Engineer: The target is a YjbQ family protein from Spirochaetota: MTKISINTLKNENIIDITDKVNEEIAKNKMTEGEIFLYLPHTTCALVVTEKTDSAYKYDFLKASKEMVKNYAFKHVGGNGEAHFKAAVFGTSRNLIVSNGKLLLGEWQGIFLVEFDGPRNREIMIKFRA

The starting antibody Fv, numbered sequentially along each chain, is: VH: DVQLKQSGPGLVQPSQSLSITCTVSGFSLTDDAVHWVRQSPGKGLEWLGVILSNGFTAYNAAFISRLTISKDNSKSQVFFKMNSLQANDTGIYYCGRDYSFDPISYWGQGTSVTVSS VL: DIQMTQTTSSLSASLGDRVTISCRASQDIDDELNWYQQKPDGTVKLLIYYSKLLESGVPSRFSGSGSGTDYSLTISNLEQEDIATYFCQQSYTDEQTFGGGTKLEIK

The predicted pose of the binder on its target:
Amino acid sequence: MTKISINTLKNENIIDITDKVNEEIAKNKMTEGEIFLYLPHTTCALVVTEKTDSAYKYDFLKASKEMVKNYAFKHVGGNGEAHFKAAVFGTSRNLIVSNGKLLLGEWQGIFLVEFDGPRNREIMIKFRA
Amino acid sequence: DVQLKQSGPGLVQPSQSLSITCTVSGFSLTDDAVHWVRQSPGKGLEWLGVILSNGFTAYNAAFISRLTISKDNSKSQVFFKMNSLQANDTGIYYCGRDYSFDPISYWGQGTSVTVSS
Amino acid sequence: DIQMTQTTSSLSASLGDRVTISCRASQDIDDELNWYQQKPDGTVKLLIYYSKLLESGVPSRFSGSGSGTDYSLTISNLEQEDIATYFCQQSYTDEQTFGGGTKLEIK
């Protein structure tokens, strides 16, 4: 099991990690199989979504704020909305490796979504041939 | 119409505190963030800090020991307080609205601050 | 800290000209680059965000380009109202930084 470390640099962001994941697949020398990605964190998420329109990152993050804006979170730490969004979007993905890289559709990328940064985020990777 | 209107003193003595109030209209402080930026003759524009819609604050590391940003959502006011001013803190101080993810879409008119001995 | 460099501090051009203003980051900022216009009276407005997205209400004669560390603002068909100082800014980190500005004057 390996890991990717990313220093997120803003309170909220959506970061394309596709190339970083493919680099780890290449280092593991996996050509075919499955890969499990896991965030041991409660305030960031993993999503597979549209990668080709740069304006979509702003739509994604804005829509995520709108989803929760009418609820007053009682969480003592003050970041209850970040915990909730991370749970809704999910902290793990199971993906296919084919021809030595992630099997993704033409429009897809895999993204780390930060809801409570800046932070060091670790993405755990387990390979299953 | 989105507007940010600033008030505060223009002349400050060395080692005193600067307080600026940014009163906003055309948007809610529960929806959008407010940034603070200053412009000085020697350093140009410097980002000082932000207060987000949920009240989270972040500060420029060089200012974090003497800068506090706070707000009152019901009064549509953001408060900027910086302690221990010196001559090199002379400049124009702006508040600005963060519409979405860090572009400062609307700016206040600026508060000219002179620190004199 | 990410340094933003605008090597041209002032620029003179004629009405109708096409003008390009350059901005360089000290590291890759992944297109998180914004452009602002400051008029002589001190008013500031956003022109371009995410290196090339035009802010609502900004004339289409303004455009942004670049990637990685090198970015540009282009003004086509220069008009009198474009007399201003233009600043780039990185928003790749919460601790944002600005370029030194490029003052545009009309001959």

Analyst: These structures and binding effects, however plausible, are predicted rather than measured.

Engineer: What does light Glu32→Leu do in CDR-L1?

Analyst: It is predicted to be harmful and is dropped. An acid becomes a hydrocarbon, but neither version docks reliably enough for contacts to explain the result.

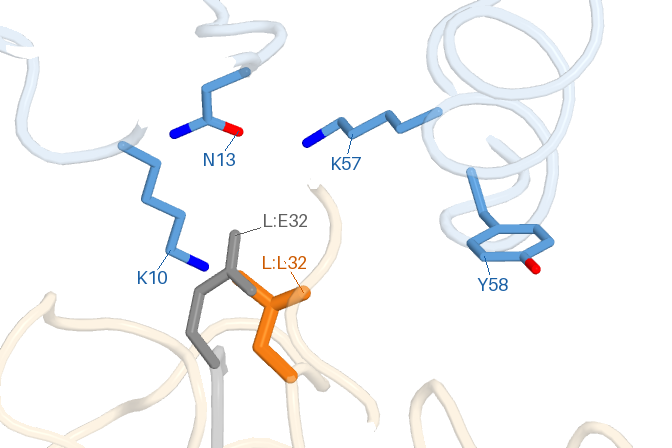
Light Glu32→Leu is shown with the old side chain gray, the new one orange, and target Lys10, Asn13, Lys57 and Tyr58 blue. In every panel, a dashed line is a polar contact in that particular model; some don't hold up in repeat predictions, and the text doesn't count them.

Engineer: What about heavy Phe101→Tyr in CDR-H3 with light Tyr50→Asp in CDR-L2?

Analyst: The pair is predicted to be harmless, but without a gain the parent sequence stays. One mutation adds a hydroxyl and the other replaces a ring with an acid. Placement on the target remains uncertain.

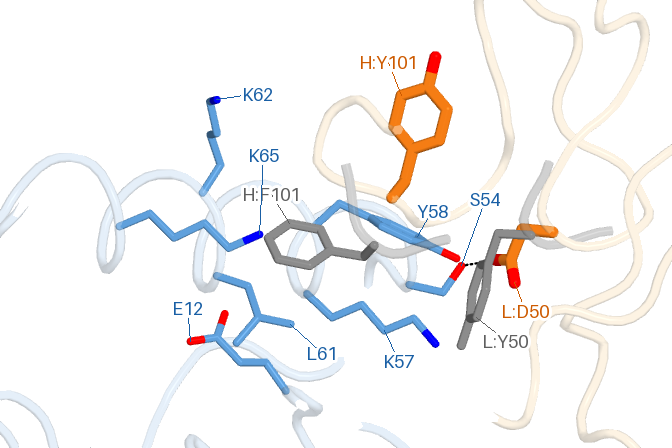
Heavy Phe101→Tyr and light Tyr50→Asp appear with target residues including Lys57, Tyr58 and Leu61.

Engineer: And light Ser91→Thr in CDR-L3?

Analyst: It ranks worse and is discarded. Threonine adds a methyl branch, but with no dependable binding geometry the cause is unclear.

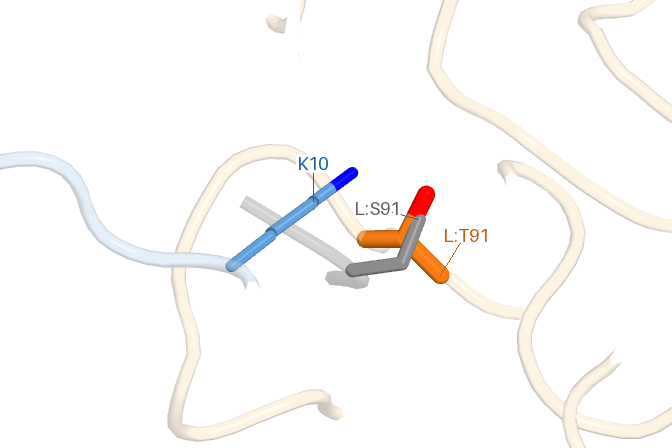
Light Ser91→Thr appears with target Lys10.

Engineer: How does heavy Asn54→His in CDR-H2 fare?

Analyst: It ranks better and becomes the parent sequence. The antibody now has a credible placement, with histidine grazing target Gly78 and Asp116. Its ring may suit that loop surface, though such faint contacts explain little.

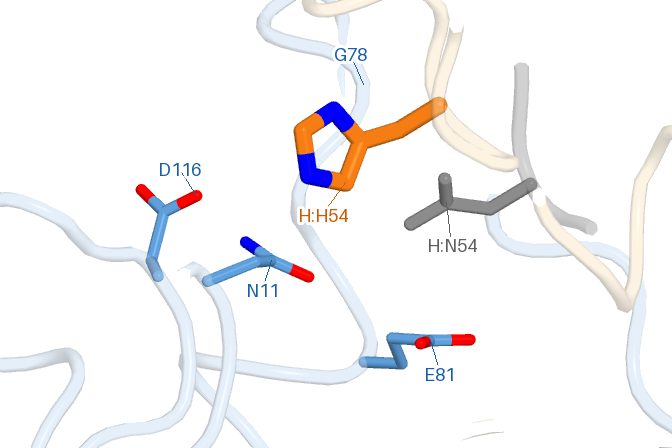
Heavy Asn54→His appears with target Asn11, Gly78, Glu81 and Asp116.

Engineer: What happens with heavy Tyr99→Trp in CDR-H3?

Analyst: The predicted effect is neutral, so tyrosine stays. It rests against target Lys62 and hydrogen-bonds to Glu66. The larger tryptophan spreads across target Tyr58, Leu61, Lys62 and Lys65, but that bond disappears and heavy Phe101 loses target Leu61. The gains and losses may cancel.

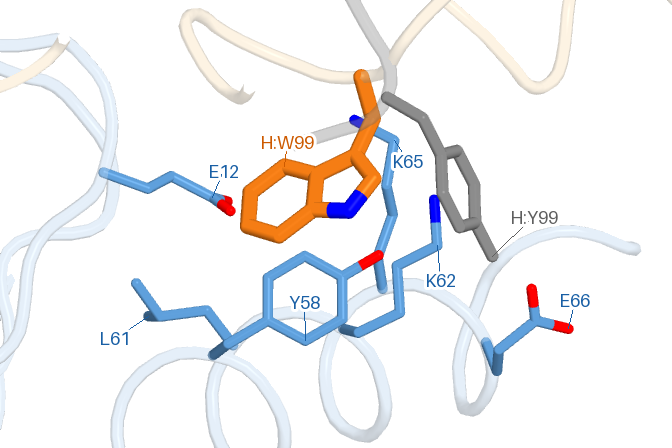
Heavy Tyr99→Trp appears with target residues including Tyr58, Leu61, Lys62, Lys65 and Glu66.

Engineer: And heavy Phe101→Arg?

Analyst: The predicted effect is negative, and it is dropped. Phenylalanine lies against target Lys57, Tyr58 and Leu61, whereas the arginine design cannot be placed reliably. A positive charge probably suits this hydrophobic, lysine-flanked patch of helix poorly.

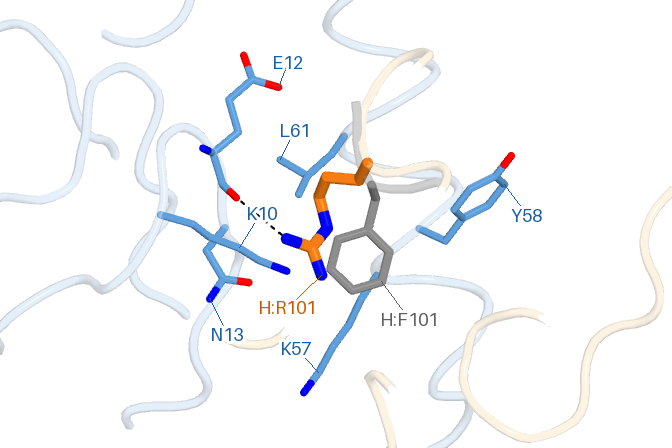
Heavy Phe101→Arg appears with target residues including Lys57, Tyr58 and Leu61.

Engineer: What does heavy Ser53→Asn do in CDR-H2?

Analyst: It is predicted to be helpful and is kept. Serine only brushes target Glu81, while the longer amide hydrogen-bonds to it. That apparently outweighs the lost contact between light Tyr50 and target Lys57.

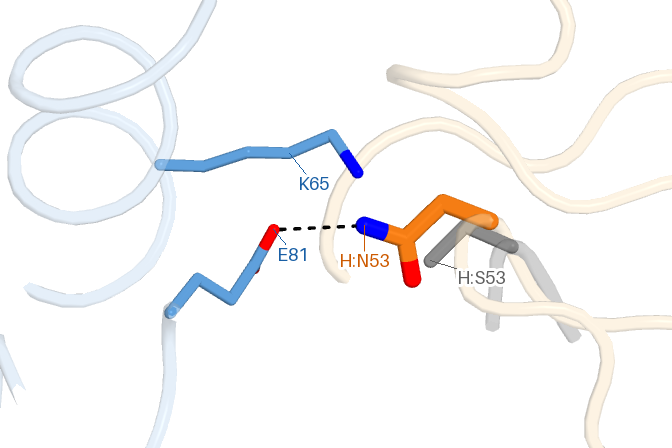
Heavy Ser53→Asn appears with target Lys65 and Glu81.

Engineer: How about light Asp94→Glu in CDR-L3?

Analyst: The predicted effect is positive, and it joins the parent sequence. Both acids form a backbone-to-backbone hydrogen bond with target Leu9 and lie against Lys10. Glutamate gives up a hydrogen bond to the backbone of target Asn11 but reaches Pro118, so its extra methylene may improve the fit.

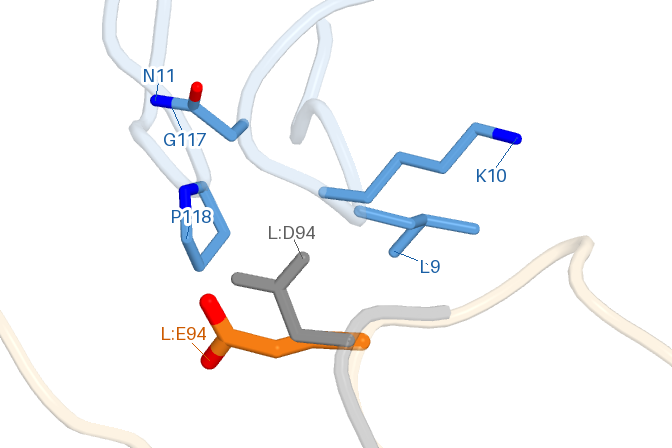
Light Asp94→Glu appears with target Leu9, Lys10, Asn11, Gly117 and Pro118.

Engineer: And light Tyr49→Ile, in the framework?

Analyst: It ranks about level and is not adopted. Either side chain sits against target Tyr58, suggesting that this contact does not require an aromatic ring.

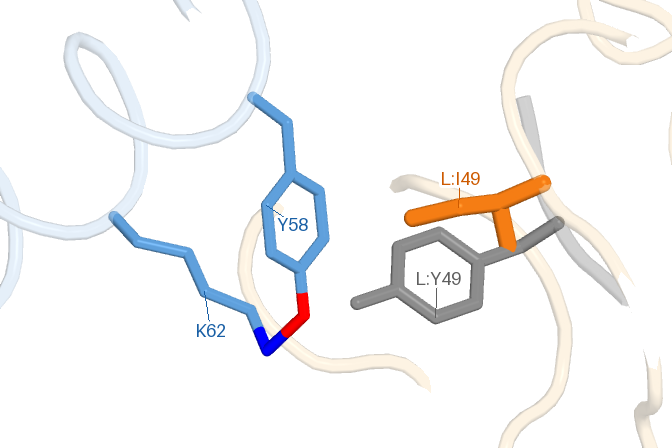
Light Tyr49→Ile appears with target Tyr58 and Lys62.

Engineer: What comes of heavy Ser100→Tyr in CDR-H3?

Analyst: It is predicted to be harmless, though serine stays. Serine skims target Tyr58, Lys62 and Lys65. Tyrosine presses more firmly against those lysines but leaves Tyr58, with no evident net benefit.

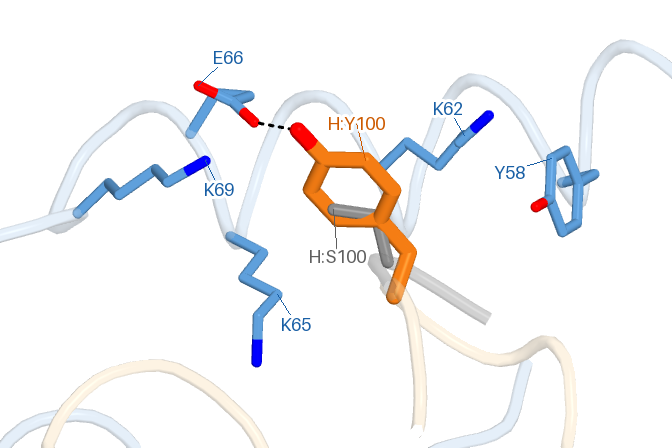
Heavy Ser100→Tyr appears with target residues including Tyr58, Lys62 and Lys65.

Engineer: And heavy Ser100→Gln?

Analyst: That design ranks worse and is set aside. Glutamine settles against target Lys65 but loses Tyr58 and Lys62. A longer, flexible side chain may fit this helix less well.

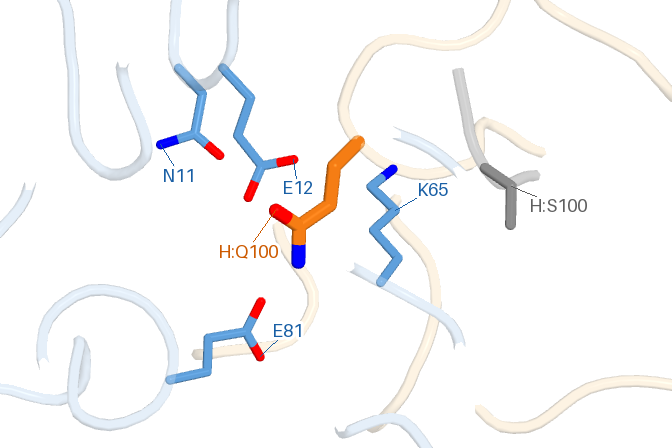
Heavy Ser100→Gln appears with target Asn11, Glu12, Lys65 and Glu81, with the old binder overlaid on the new pose.

Engineer: What about light Glu94→Ser?

Analyst: It is predicted to be harmful, so glutamate remains. The backbone bond to target Leu9 survives, but the contacts with Lys10 and Pro118 vanish, presumably because serine is too short.

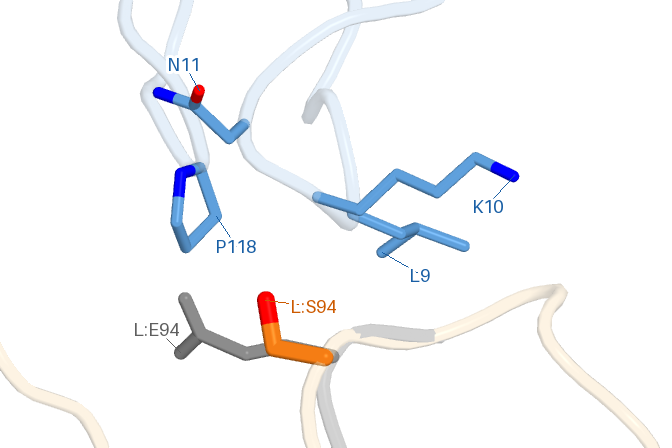
Light Glu94→Ser appears with target Leu9, Lys10, Asn11 and Pro118.

Engineer: How does light Thr93→Ile in CDR-L3 compare?

Analyst: Its rank is essentially unchanged, and threonine stays. Both branched residues lean on target Leu9, so the extra hydrophobicity seems to add little.

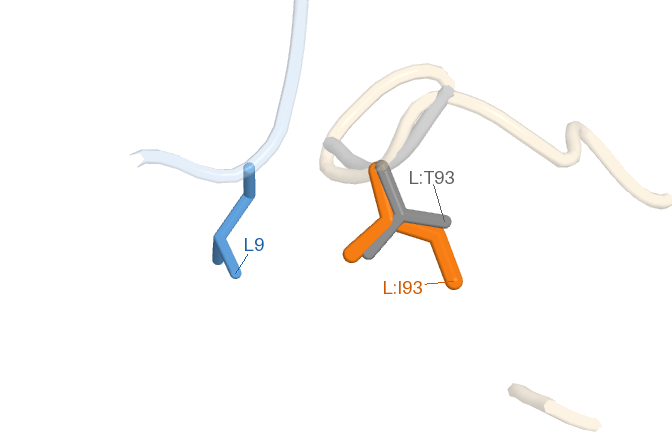
Light Thr93→Ile appears with target Leu9.

Engineer: And light Glu94→Val?

Analyst: The predicted effect is negative, and it is dropped. Valine keeps the backbone bond to target Leu9 and the Pro118 contact but loses Lys10. Heavy Asp102 also loses its hydrogen bond to target Tyr58. Of the residues tried here, only glutamate spans both target Lys10 and Pro118, which may explain its advantage.

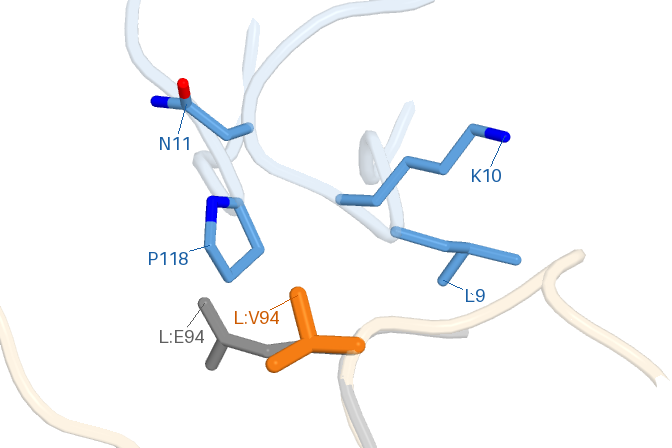
Light Glu94→Val appears with target Leu9, Lys10, Asn11 and Pro118.

Engineer: What does heavy Phe56→Ser do in CDR-H2?

Analyst: It is predicted to be harmless but is not carried forward. Phenylalanine only grazes target Gly77 and serine makes no lasting contact, so the ring probably contributes little.

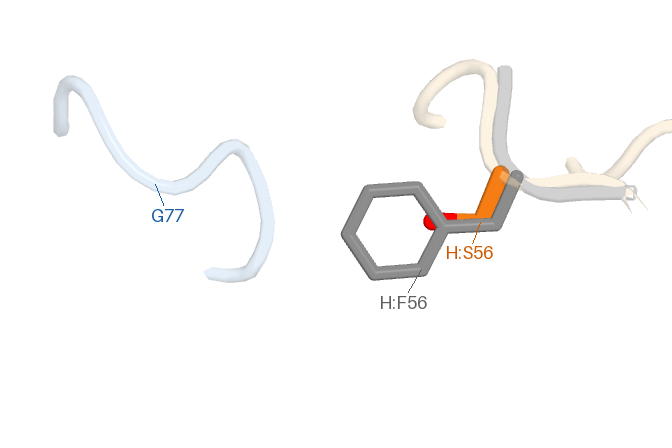
Heavy Phe56→Ser appears with target Gly77.

Engineer: How about heavy Ser100→Arg?

Analyst: It ranks worse, leaving the parent sequence unchanged. Arginine loses target Tyr58 and Lys62 and merely brushes Leu61 and Lys65. Its charge may be unwelcome beside this lysine-rich helix, although the glutamine result suggests that shape matters too.

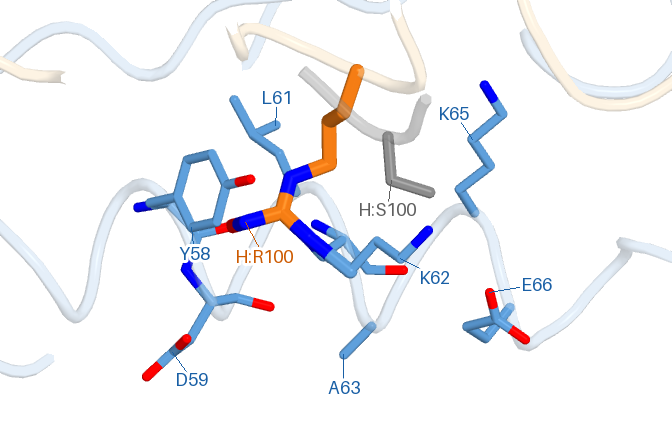
Heavy Ser100→Arg appears with target residues including Tyr58, Leu61, Lys62 and Lys65.

Engineer: And heavy Phe101→Val with light Glu32→Ile?

Analyst: Together they are predicted to be helpful, and both are kept. In the parent sequence, phenylalanine meets target Glu12, Tyr58 and Leu61, while valine retains only Leu61. Glutamate forms a salt bridge with target Lys10 and a hydrogen bond to Asn13, while isoleucine just skims both. These thinner contacts do not explain the gain, and neither mutation can be credited alone.

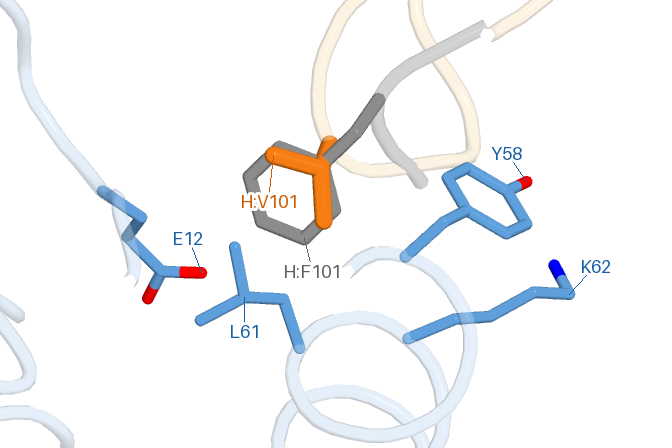
Heavy Phe101→Val appears with target Glu12, Tyr58, Leu61 and Lys62.

Engineer: Which design is best overall?

Analyst: That last one, which carries heavy Ser53→Asn, Asn54→His and Phe101→Val with light Glu32→Ile and Asp94→Glu. It ranks far better than the start, and its interface is predicted with moderate confidence.

Its sequence is: VH: DVQLKQSGPGLVQPSQSLSITCTVSGFSLTDDAVHWVRQSPGKGLEWLGVILNHGFTAYNAAFISRLTISKDNSKSQVFFKMNSLQANDTGIYYCGRDYSVDPISYWGQGTSVTVSS VL: DIQMTQTTSSLSASLGDRVTISCRASQDIDDILNWYQQKPDGTVKLLIYYSKLLESGVPSRFSGSGSGTDYSLTISNLEQEDIATYFCQQSYTEEQTFGGGTKLEIK

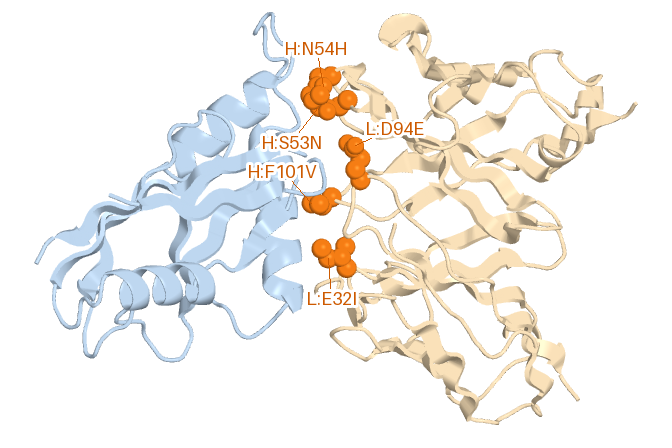
The whole complex shows the target pale blue, the binder pale orange and the side chains that differ from the start as orange spheres.

Engineer: What does this target want from a binder?

Analyst: At the target's Leu9 and Lys10 loop, the predictions favor backbone pairing and nearby acids. Light Glu94 bonds to the backbone of target Leu9 and is long enough to meet both Lys10 and Pro118. Light Tyr92 and Thr93 cover target Leu9, while target Lys10 takes a salt bridge from heavy Asp102 and a hydrogen bond from the light Ser91 backbone.

On the helix, they favor mostly hydrophobic cover. Light Tyr49, Tyr50 and Leu53 and the small heavy Ser100 surround target Tyr58, and heavy Val101 meets target Leu61. Salt bridges link heavy Asp32 to target Lys65 and light Lys52 to target Asp53, though no mutation tests them. In CDR-H2, they favor an amide at heavy position 53 for target Glu81 and histidine at heavy position 54 against target Gly78.

The predictions argue against arginine at heavy positions 100 and 101, glutamine at heavy position 100, and shorter side chains at light position 94. Light Leu32 and Thr91 are also disfavored, at least in the starting sequence. Larger aromatics at heavy positions 99 and 100 bring no predicted gain.